Researcher: The site on this DUF2442 domain-containing protein from Phormidesmis mixes exposed glycines and a tryptophan with acidic, basic and polar side chains, spread over strands, loops and helices. How does a nanobody cover such a patchwork without burying polar groups that have no partner?

The target sequence is: MLATKPITTLIESVSYEAKGRCFEISLDNGSKLLVPVDLLVMELWEDGQLKAVPRPTDAQLSTVQVWSGGRSIDIDCIKQNFGLEQLLRAVAS

The starting nanobody is: QVQLQESGGGLVQTGGSLRLSCKASGRTSDVDIMAWSRQAPGKQREFVASILLSDGSPYYSGSVKGRFTVSRDNAKETVYLQMNDLKPEDSAVYYCAAEGYWDTPDTLRYRIYWGRGTQVTVSS

Predicted complex (target, then binder):
Amino acid sequence: MLATKPITTLIESVSYEAKGRCFEISLDNGSKLLVPVDLLVMELWEDGQLKAVPRPTDAQLSTVQVWSGGRSIDIDCIKQNFGLEQLLRAVAS
Amino acid sequence: QVQLQESGGGLVQTGGSLRLSCKASGRTSDVDIMAWSRQAPGKQREFVASILLSDGSPYYSGSVKGRFTVSRDNAKETVYLQMNDLKPEDSAVYYCAAEGYWDTPDTLRYRIYWGRGTQVTVSS
């Protein structure tokens, strides 16, 4: 039953690559994922309203870190977080 | 639509212990992970520990591994952070988070709901 098996692949590391404006993500199964920042939808909720996120700078994006035990990446200074399944869907589209 | 209520922060001596609690309420059925993070003044928010609600699998940052234990009580929708052998560098505001995916007709979004935070101060 595939529907009962949890996702077991985790993010091992992440870095921001400014030349391509992308995140390079290494997975614990040995795979790498290259995610262009422009494929990611960035949202900010304030007071029950969706607000636009200004285009992040290279300096802001370079603070990216692995989050939730490898299940997501986080950029605290712009209040953005992206889950691994979300990242995978972004590049597969 | 998830509310988080943290408790248990305070002042403690180096080497001491504290136990933080976080109760989740509201639309908790979509929450996959409960987590703890912390932020000291002038520093970036730092991941501390998380627990997968489906099976109780914990994960710890290297700075707290072996000293902190995350646990859950699913019946009470509560997670705990037991902090032992506390050091001055553990002083921070500790935030509880509830994390998970939600579906929209077109896209998948990973959401984090944050608590208000509770202050932990470790004196030498």

Modeller: All structures and outcomes here come from a prediction model, not from measurement. Numbering runs sequentially along each chain, with no antibody scheme.

At the start, the binder's framework residues S37, R45, F47 and W114 gather around target W67. CDR1 and CDR2 reach target G69 and R71, while CDR3 covers the target's G83 to R89 stretch and extends to V41 and E43. Each mutant is compared with the current lead, initially this design.

Researcher: Binder Y101, in CDR3, lies against target G83 and E85 and hydrogen-bonds to the backbone of L84 and E85. What does Y101→R do?

Modeller: The mutant ranks lower. Arginine makes a salt bridge with target E85 but gives up the tyrosine's packing and backbone bonds. An exposed charge pair probably repays too little of that loss.

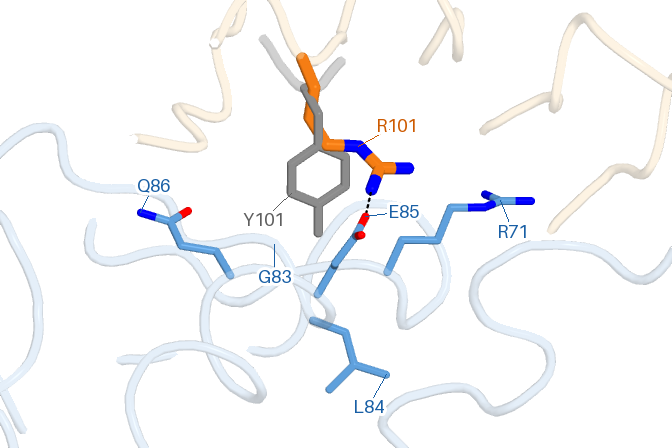
Y101→R near target G83, L84 and E85, with the old side chain gray, the new one orange and target residues blue. Only one of the repeated predictions is pictured each time, with dashes for its possible hydrogen bonds; the text goes by what most predictions agree on, which may be fewer bonds.

Researcher: Also in CDR3, L108 rests against target E85 and R89, and R111 only grazes target W45. What about L108→E with R111→F?

Modeller: That pair is strongly disfavored by the calculation. The model cannot place the binder reliably, so there are no new contacts to interpret, and neither substitution can be singled out.

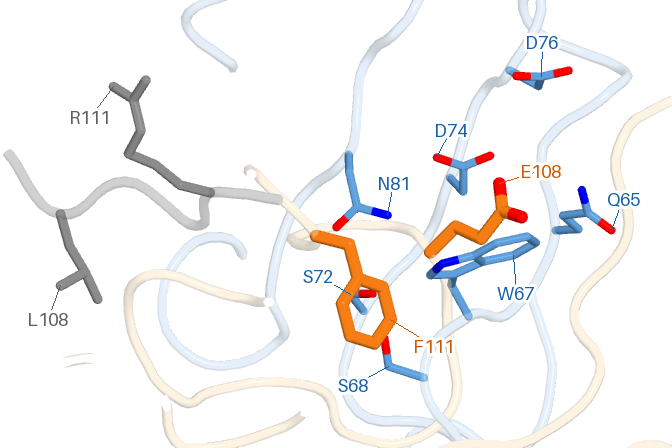
L108→E and R111→F laid onto the earlier design's pose, with target W67, S68, S72 and N81 among the residues drawn.

Researcher: Y59, in the binder's CDR2, covers target G69. Suppose Y59→Q is combined with Y101→H, at the tyrosine that bonds to the target's backbone.

Modeller: It is predicted to bind worse. Q59 still meets G69, and H101 touches target G83 and Q86 without the backbone bonds. Binder D103 gains a salt bridge with target R89, but framework Q44 and R45 lose their hydrogen bonds to target T63 and Q65. The binder seems to shift, and either substitution could be responsible.

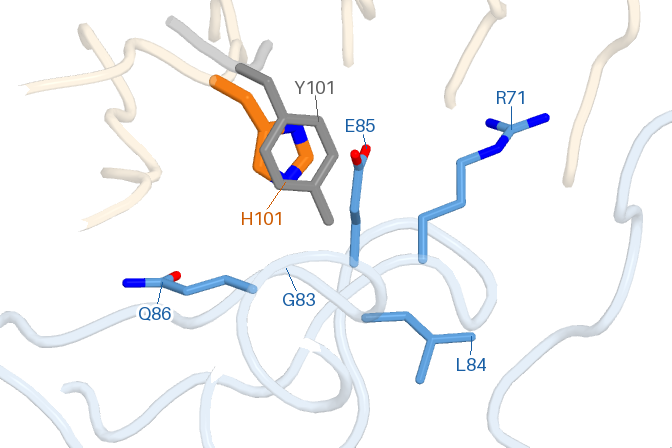
Y101→H beside target G83, L84, E85 and Q86.

Researcher: And L108→E with R111→K, replacing the leucine against target E85 and R89 and the arginine at the edge of target W45?

Modeller: This one ranks worse. E108 forms a salt bridge with R89, K111 stays marginal, and binder Y101 loses its bond to the E85 backbone. Keeping a positive charge at 111 appears less disruptive than phenylalanine, since the other substitution is the same.

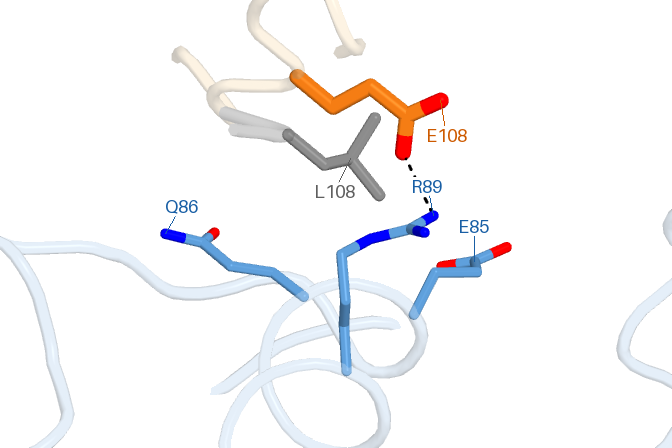
L108→E beside target E85, Q86 and R89.

Researcher: What if Y101→L replaces the ring over target G83 and E85 with a purely nonpolar side chain?

Modeller: The mutant ranks far lower, and no dependable binding arrangement emerges. Leucine has neither a flat face to lay over glycine nor a polar tip for the backbone, so hydrophobicity alone seems insufficient here.

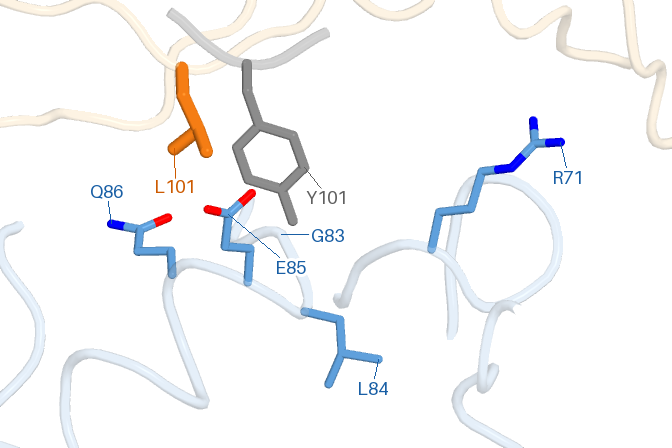
Y101→L with target G83, L84 and E85.

Researcher: Binder Y59 has target G69 as its partner. How does Y59→W fare?

Modeller: It is favored by the calculation and becomes the current lead. Tryptophan lies against the same glycine, while binder R45 loses its packing with target D76. Glycine leaves the backbone exposed, and the broader indole plausibly covers it more fully.

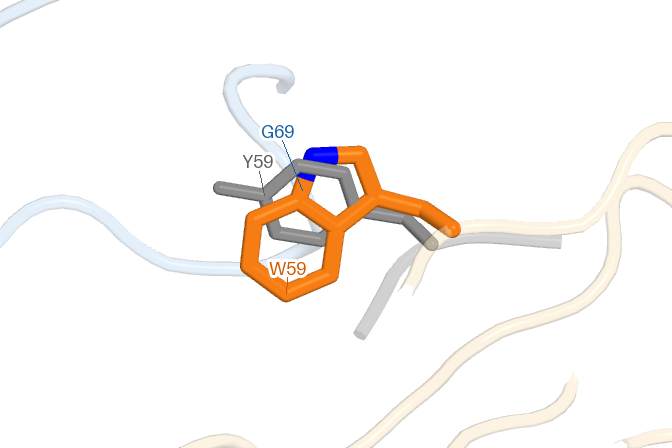
Y59→W next to target G69.

Researcher: With W59 carried forward, consider L108→E plus R109→Y. The leucine contacts target E85 and R89, while R109, its CDR3 neighbor, touches target V41 and forms a salt bridge with E43.

Modeller: The calculation strongly disfavors them. Y109 leaves V41 and E43 and merely brushes target Q86, and E108 makes a backbone hydrogen bond with R89. Binder Y101 also loses its hold on target G83 and L84, which suggests that the pair unsettles more of CDR3.

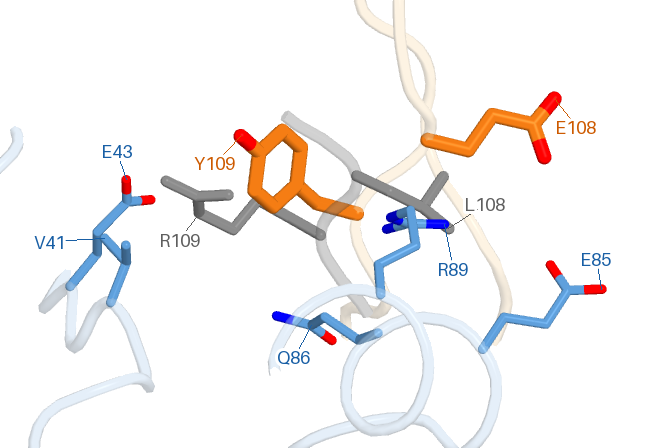
R109→Y and L108→E with target V41, E43, E85 and R89.

Researcher: Does an uncharged polar residue suit the leucine's place against target E85 and R89, as in L108→Q?

Modeller: It ranks below the current lead. Glutamine makes only glancing contact with target Q86 and R89. Although E85 and R89 are charged, their side chains have nonpolar stems, which leucine probably fits better.

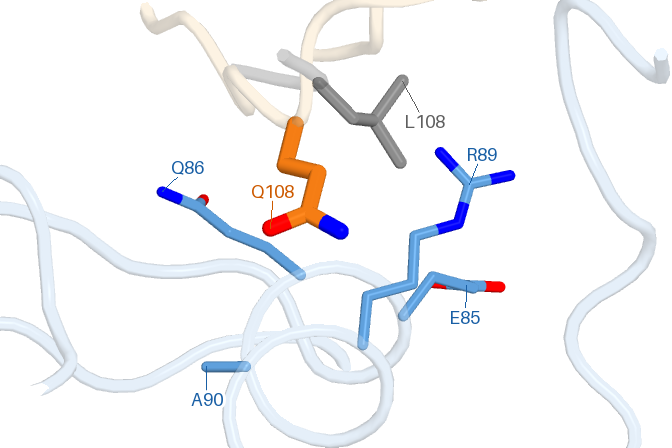
L108→Q near target E85, Q86, R89 and A90.

Researcher: Then what does L108→E do on its own, at that same spot by target E85 and R89?

Modeller: Predicted binding is worse. Glutamate forms a salt bridge with R89 but also sits near the negative E85, so repulsion and lost packing likely outweigh the attraction. The drop is smaller than with R109→Y alongside, which implicates that tyrosine in the additional loss.

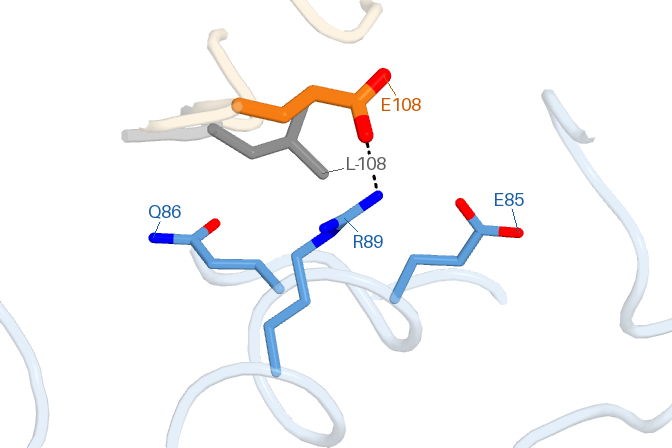
L108→E with target E85, Q86 and R89.

Researcher: Back in CDR2, W59 covers target G69. What happens with W59→T?

Modeller: The mutant ranks much worse. Threonine still touches G69, and binder L52 picks up contact with target R71. The contact partners don't explain the drop, though a small branched side chain presumably covers much less surface than an indole.

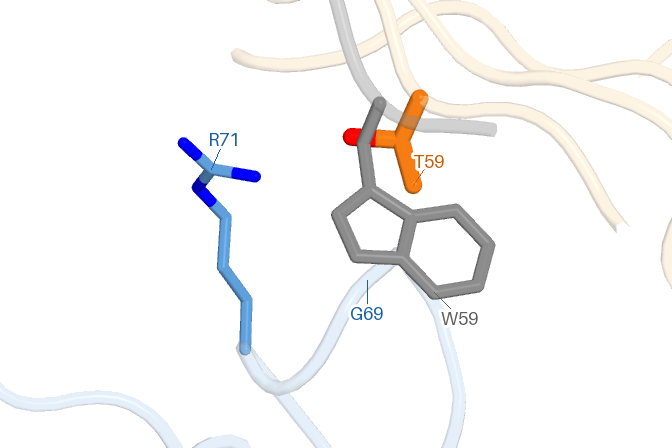
W59→T near target G69 and R71.

Researcher: In the current lead, CDR1's I33 touches target S68 and R71. CDR3's Y110 lies over target S72 and G83, hydrogen-bonds to S68 and makes a backbone hydrogen bond with Q86. What about I33→Y with Y110→S?

Modeller: Together they are predicted to bind far worse, and the binder's position becomes uncertain. Serine could leave a gap where the ring was, or the new tyrosine could crowd its neighbors. This mutant cannot separate the two.

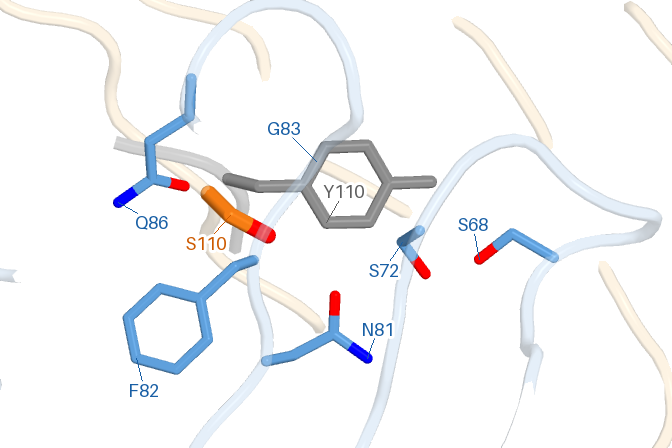
Y110→S laid onto the earlier design's pose, near target S68, S72, G83 and Q86.

Researcher: Take Y110→R alone, replacing the tyrosine that spans target S68, S72, G83 and Q86.

Modeller: It ranks far lower. Only the backbone bond with Q86 survives, and binder Y101 loses its G83 contact and its bonds to the target backbone. The two tyrosines both meet G83, so one may help seat the other.

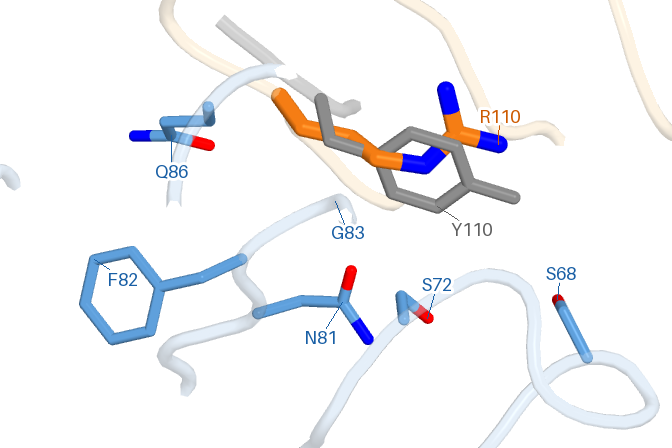
Y110→R with target S68, S72, G83 and Q86.

Researcher: Y110→F keeps the ring over target S72 and G83 and removes the hydroxyl. What is the result?

Modeller: The calculation disfavors it, though less than arginine. Phenylalanine retains S72, G83 and the Q86 bond and adds target N81, but the hydrogen bond to S68 is gone. The ring appears to do much of the work, with the hydroxyl adding something in this lead.

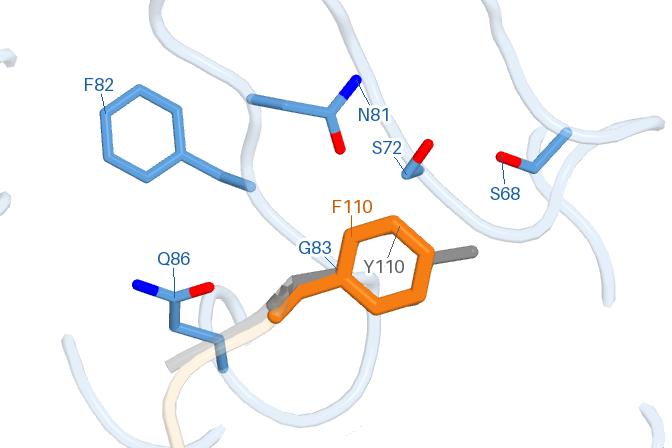
Y110→F beside target S68, S72, N81 and G83.

Researcher: And Y110→L, putting an aliphatic side chain in the ring's place over target S72 and G83?

Modeller: That mutant is predicted to bind much worse, with no trustworthy placement on the target. Set beside phenylalanine, it suggests that this surface needs a flat aromatic shape as well as nonpolar character.

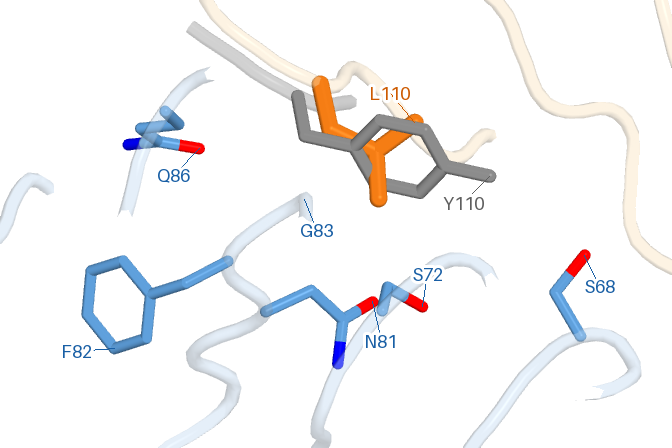
Y110→L among target S68, S72, N81 and G83.

Researcher: Binder P58, in CDR2, makes no consistent contact with the target. What does P58→G do?

Modeller: It ranks far worse. Glycine makes no lasting contact either, and binder Y110 loses its bond to target S68, which hardly explains so large a drop. Proline restricts the backbone whereas glycine frees it, so P58 may hold the neighboring W59 in position.

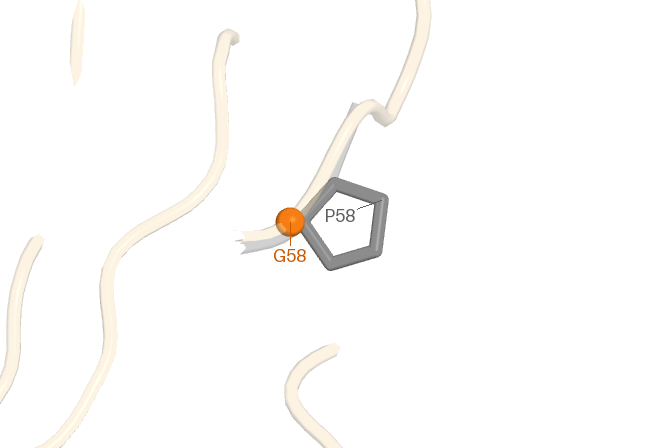
P58→G, with no target residue close enough to be drawn.

Researcher: How about L108→T, shortening the side chain that leans on target E85 and R89?

Modeller: The calculation disfavors it heavily. Threonine scarcely reaches R89, and binder Y110 loses its backbone bond with target Q86. A short side chain that branches close to the backbone probably cannot fill leucine's space and may alter the loop's shape.

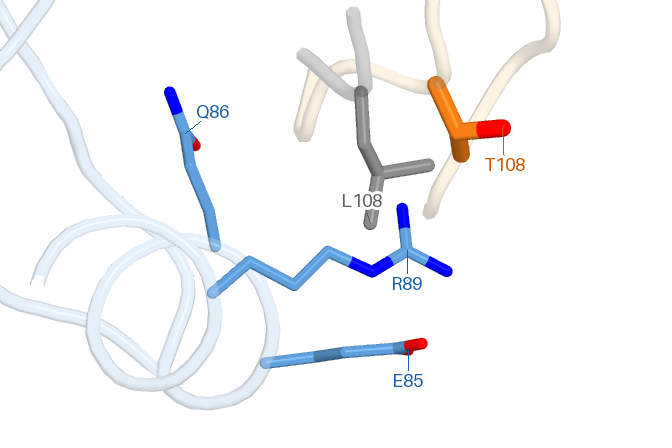
L108→T near target E85, Q86 and R89.

Researcher: Y101→T keeps a hydroxyl where tyrosine meets target G83 and the L84 and E85 backbone. How does it rank?

Modeller: Far below the current lead. Threonine makes no persistent target contact, and binder Y110 again loses its bond with target Q86. The hydroxyl seems useful only on a side chain long enough to deliver it.

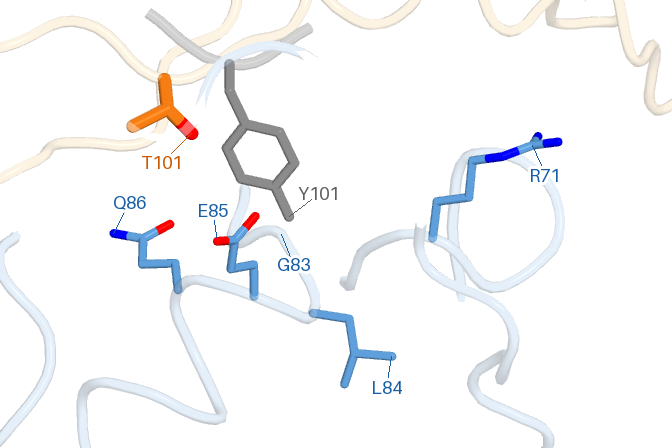
Y101→T with target G83, L84, E85 and Q86.

Researcher: Next is D30→G, at a CDR1 position with no regular target contact, together with W59→Y over target G69.

Modeller: The pair ranks lower. G30 stays clear of the target and Y59 still meets G69. Binder L52 gains contact with target R71, while binder R45 loses its packing against W67. This agrees with the earlier preference for tryptophan, though the glycine's own effect is unknown.

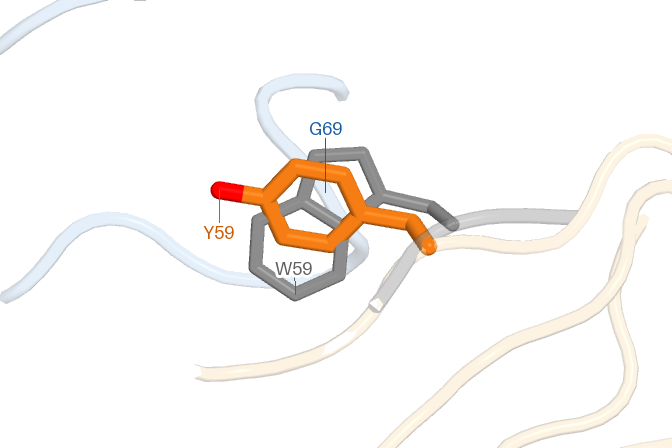
W59→Y next to target G69.

Researcher: Binder I33 contacts target S68 and R71, and R109 touches target V41 while pairing with E43. What do I33→L and R109→M do together?

Modeller: They are predicted to bind better, and both pass into the current lead. Methionine lies against V41 and E43 without the salt bridge, and L33 only skims S68. Binder L52 gains contact with R71, and Y110 loses its hydrogen bond to S68, so that bond is evidently dispensable here. A flexible nonpolar chain may suit the valine and the glutamate's stem, but neither substitution can be credited alone.

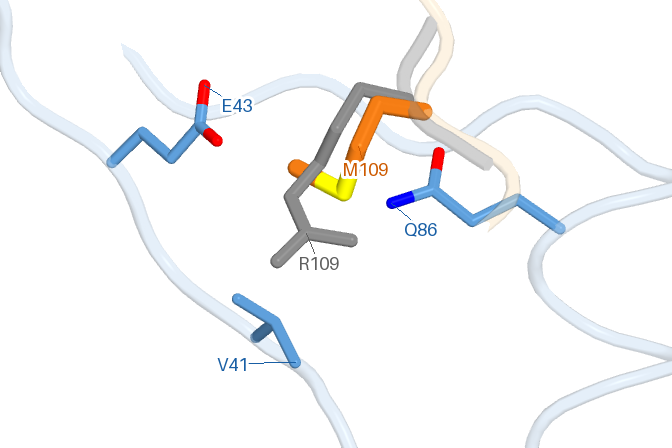
R109→M beside target V41, E43 and Q86.

Researcher: Which design comes out best overall?

Modeller: The one carrying I33→L, Y59→W and R109→M. It ranks far higher than the start, and its predicted interface is confident. In it, target E43 has a salt bridge with binder R111.

Its sequence is: QVQLQESGGGLVQTGGSLRLSCKASGRTSDVDLMAWSRQAPGKQREFVASILLSDGSPWYSGSVKGRFTVSRDNAKETVYLQMNDLKPEDSAVYYCAAEGYWDTPDTLMYRIYWGRGTQVTVSS

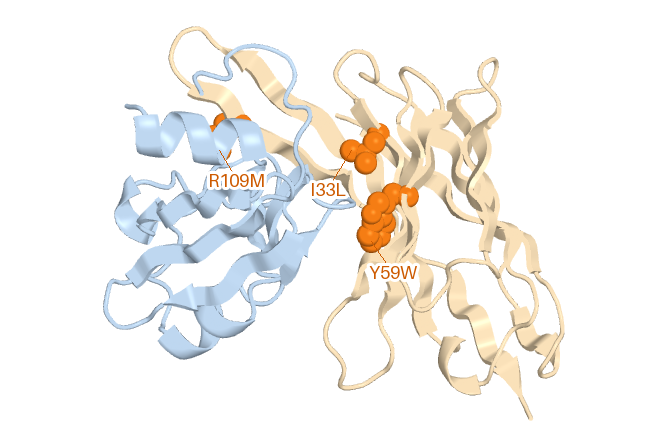
The whole final complex, with the target pale blue, the binder pale orange and the side chains that differ from the start as orange spheres.

Researcher: So what does this target want from a binder?

Modeller: The predictions favor broad aromatic side chains over the target's exposed glycines: tryptophan at binder 59 for G69, and tyrosines at 101 and 110 around G83, with Y101 also bonding to the L84 and E85 backbone. They favor leucine at 108 against target E85 and R89, and proline at 58, probably for loop shape. Methionine at 109 and leucine at 33 are favored as a pair. The framework contacts around target W67, and binder E99's hydrogen bond to target S68, persist in the best design, though no mutant tests them directly.

The predictions argue against small or aliphatic replacements for those rings, a polar residue at 108 and glycine at 58. They also argue against trading close packing for a salt bridge, since the new charge pairs at binder 101 and 108 come with worse predicted binding.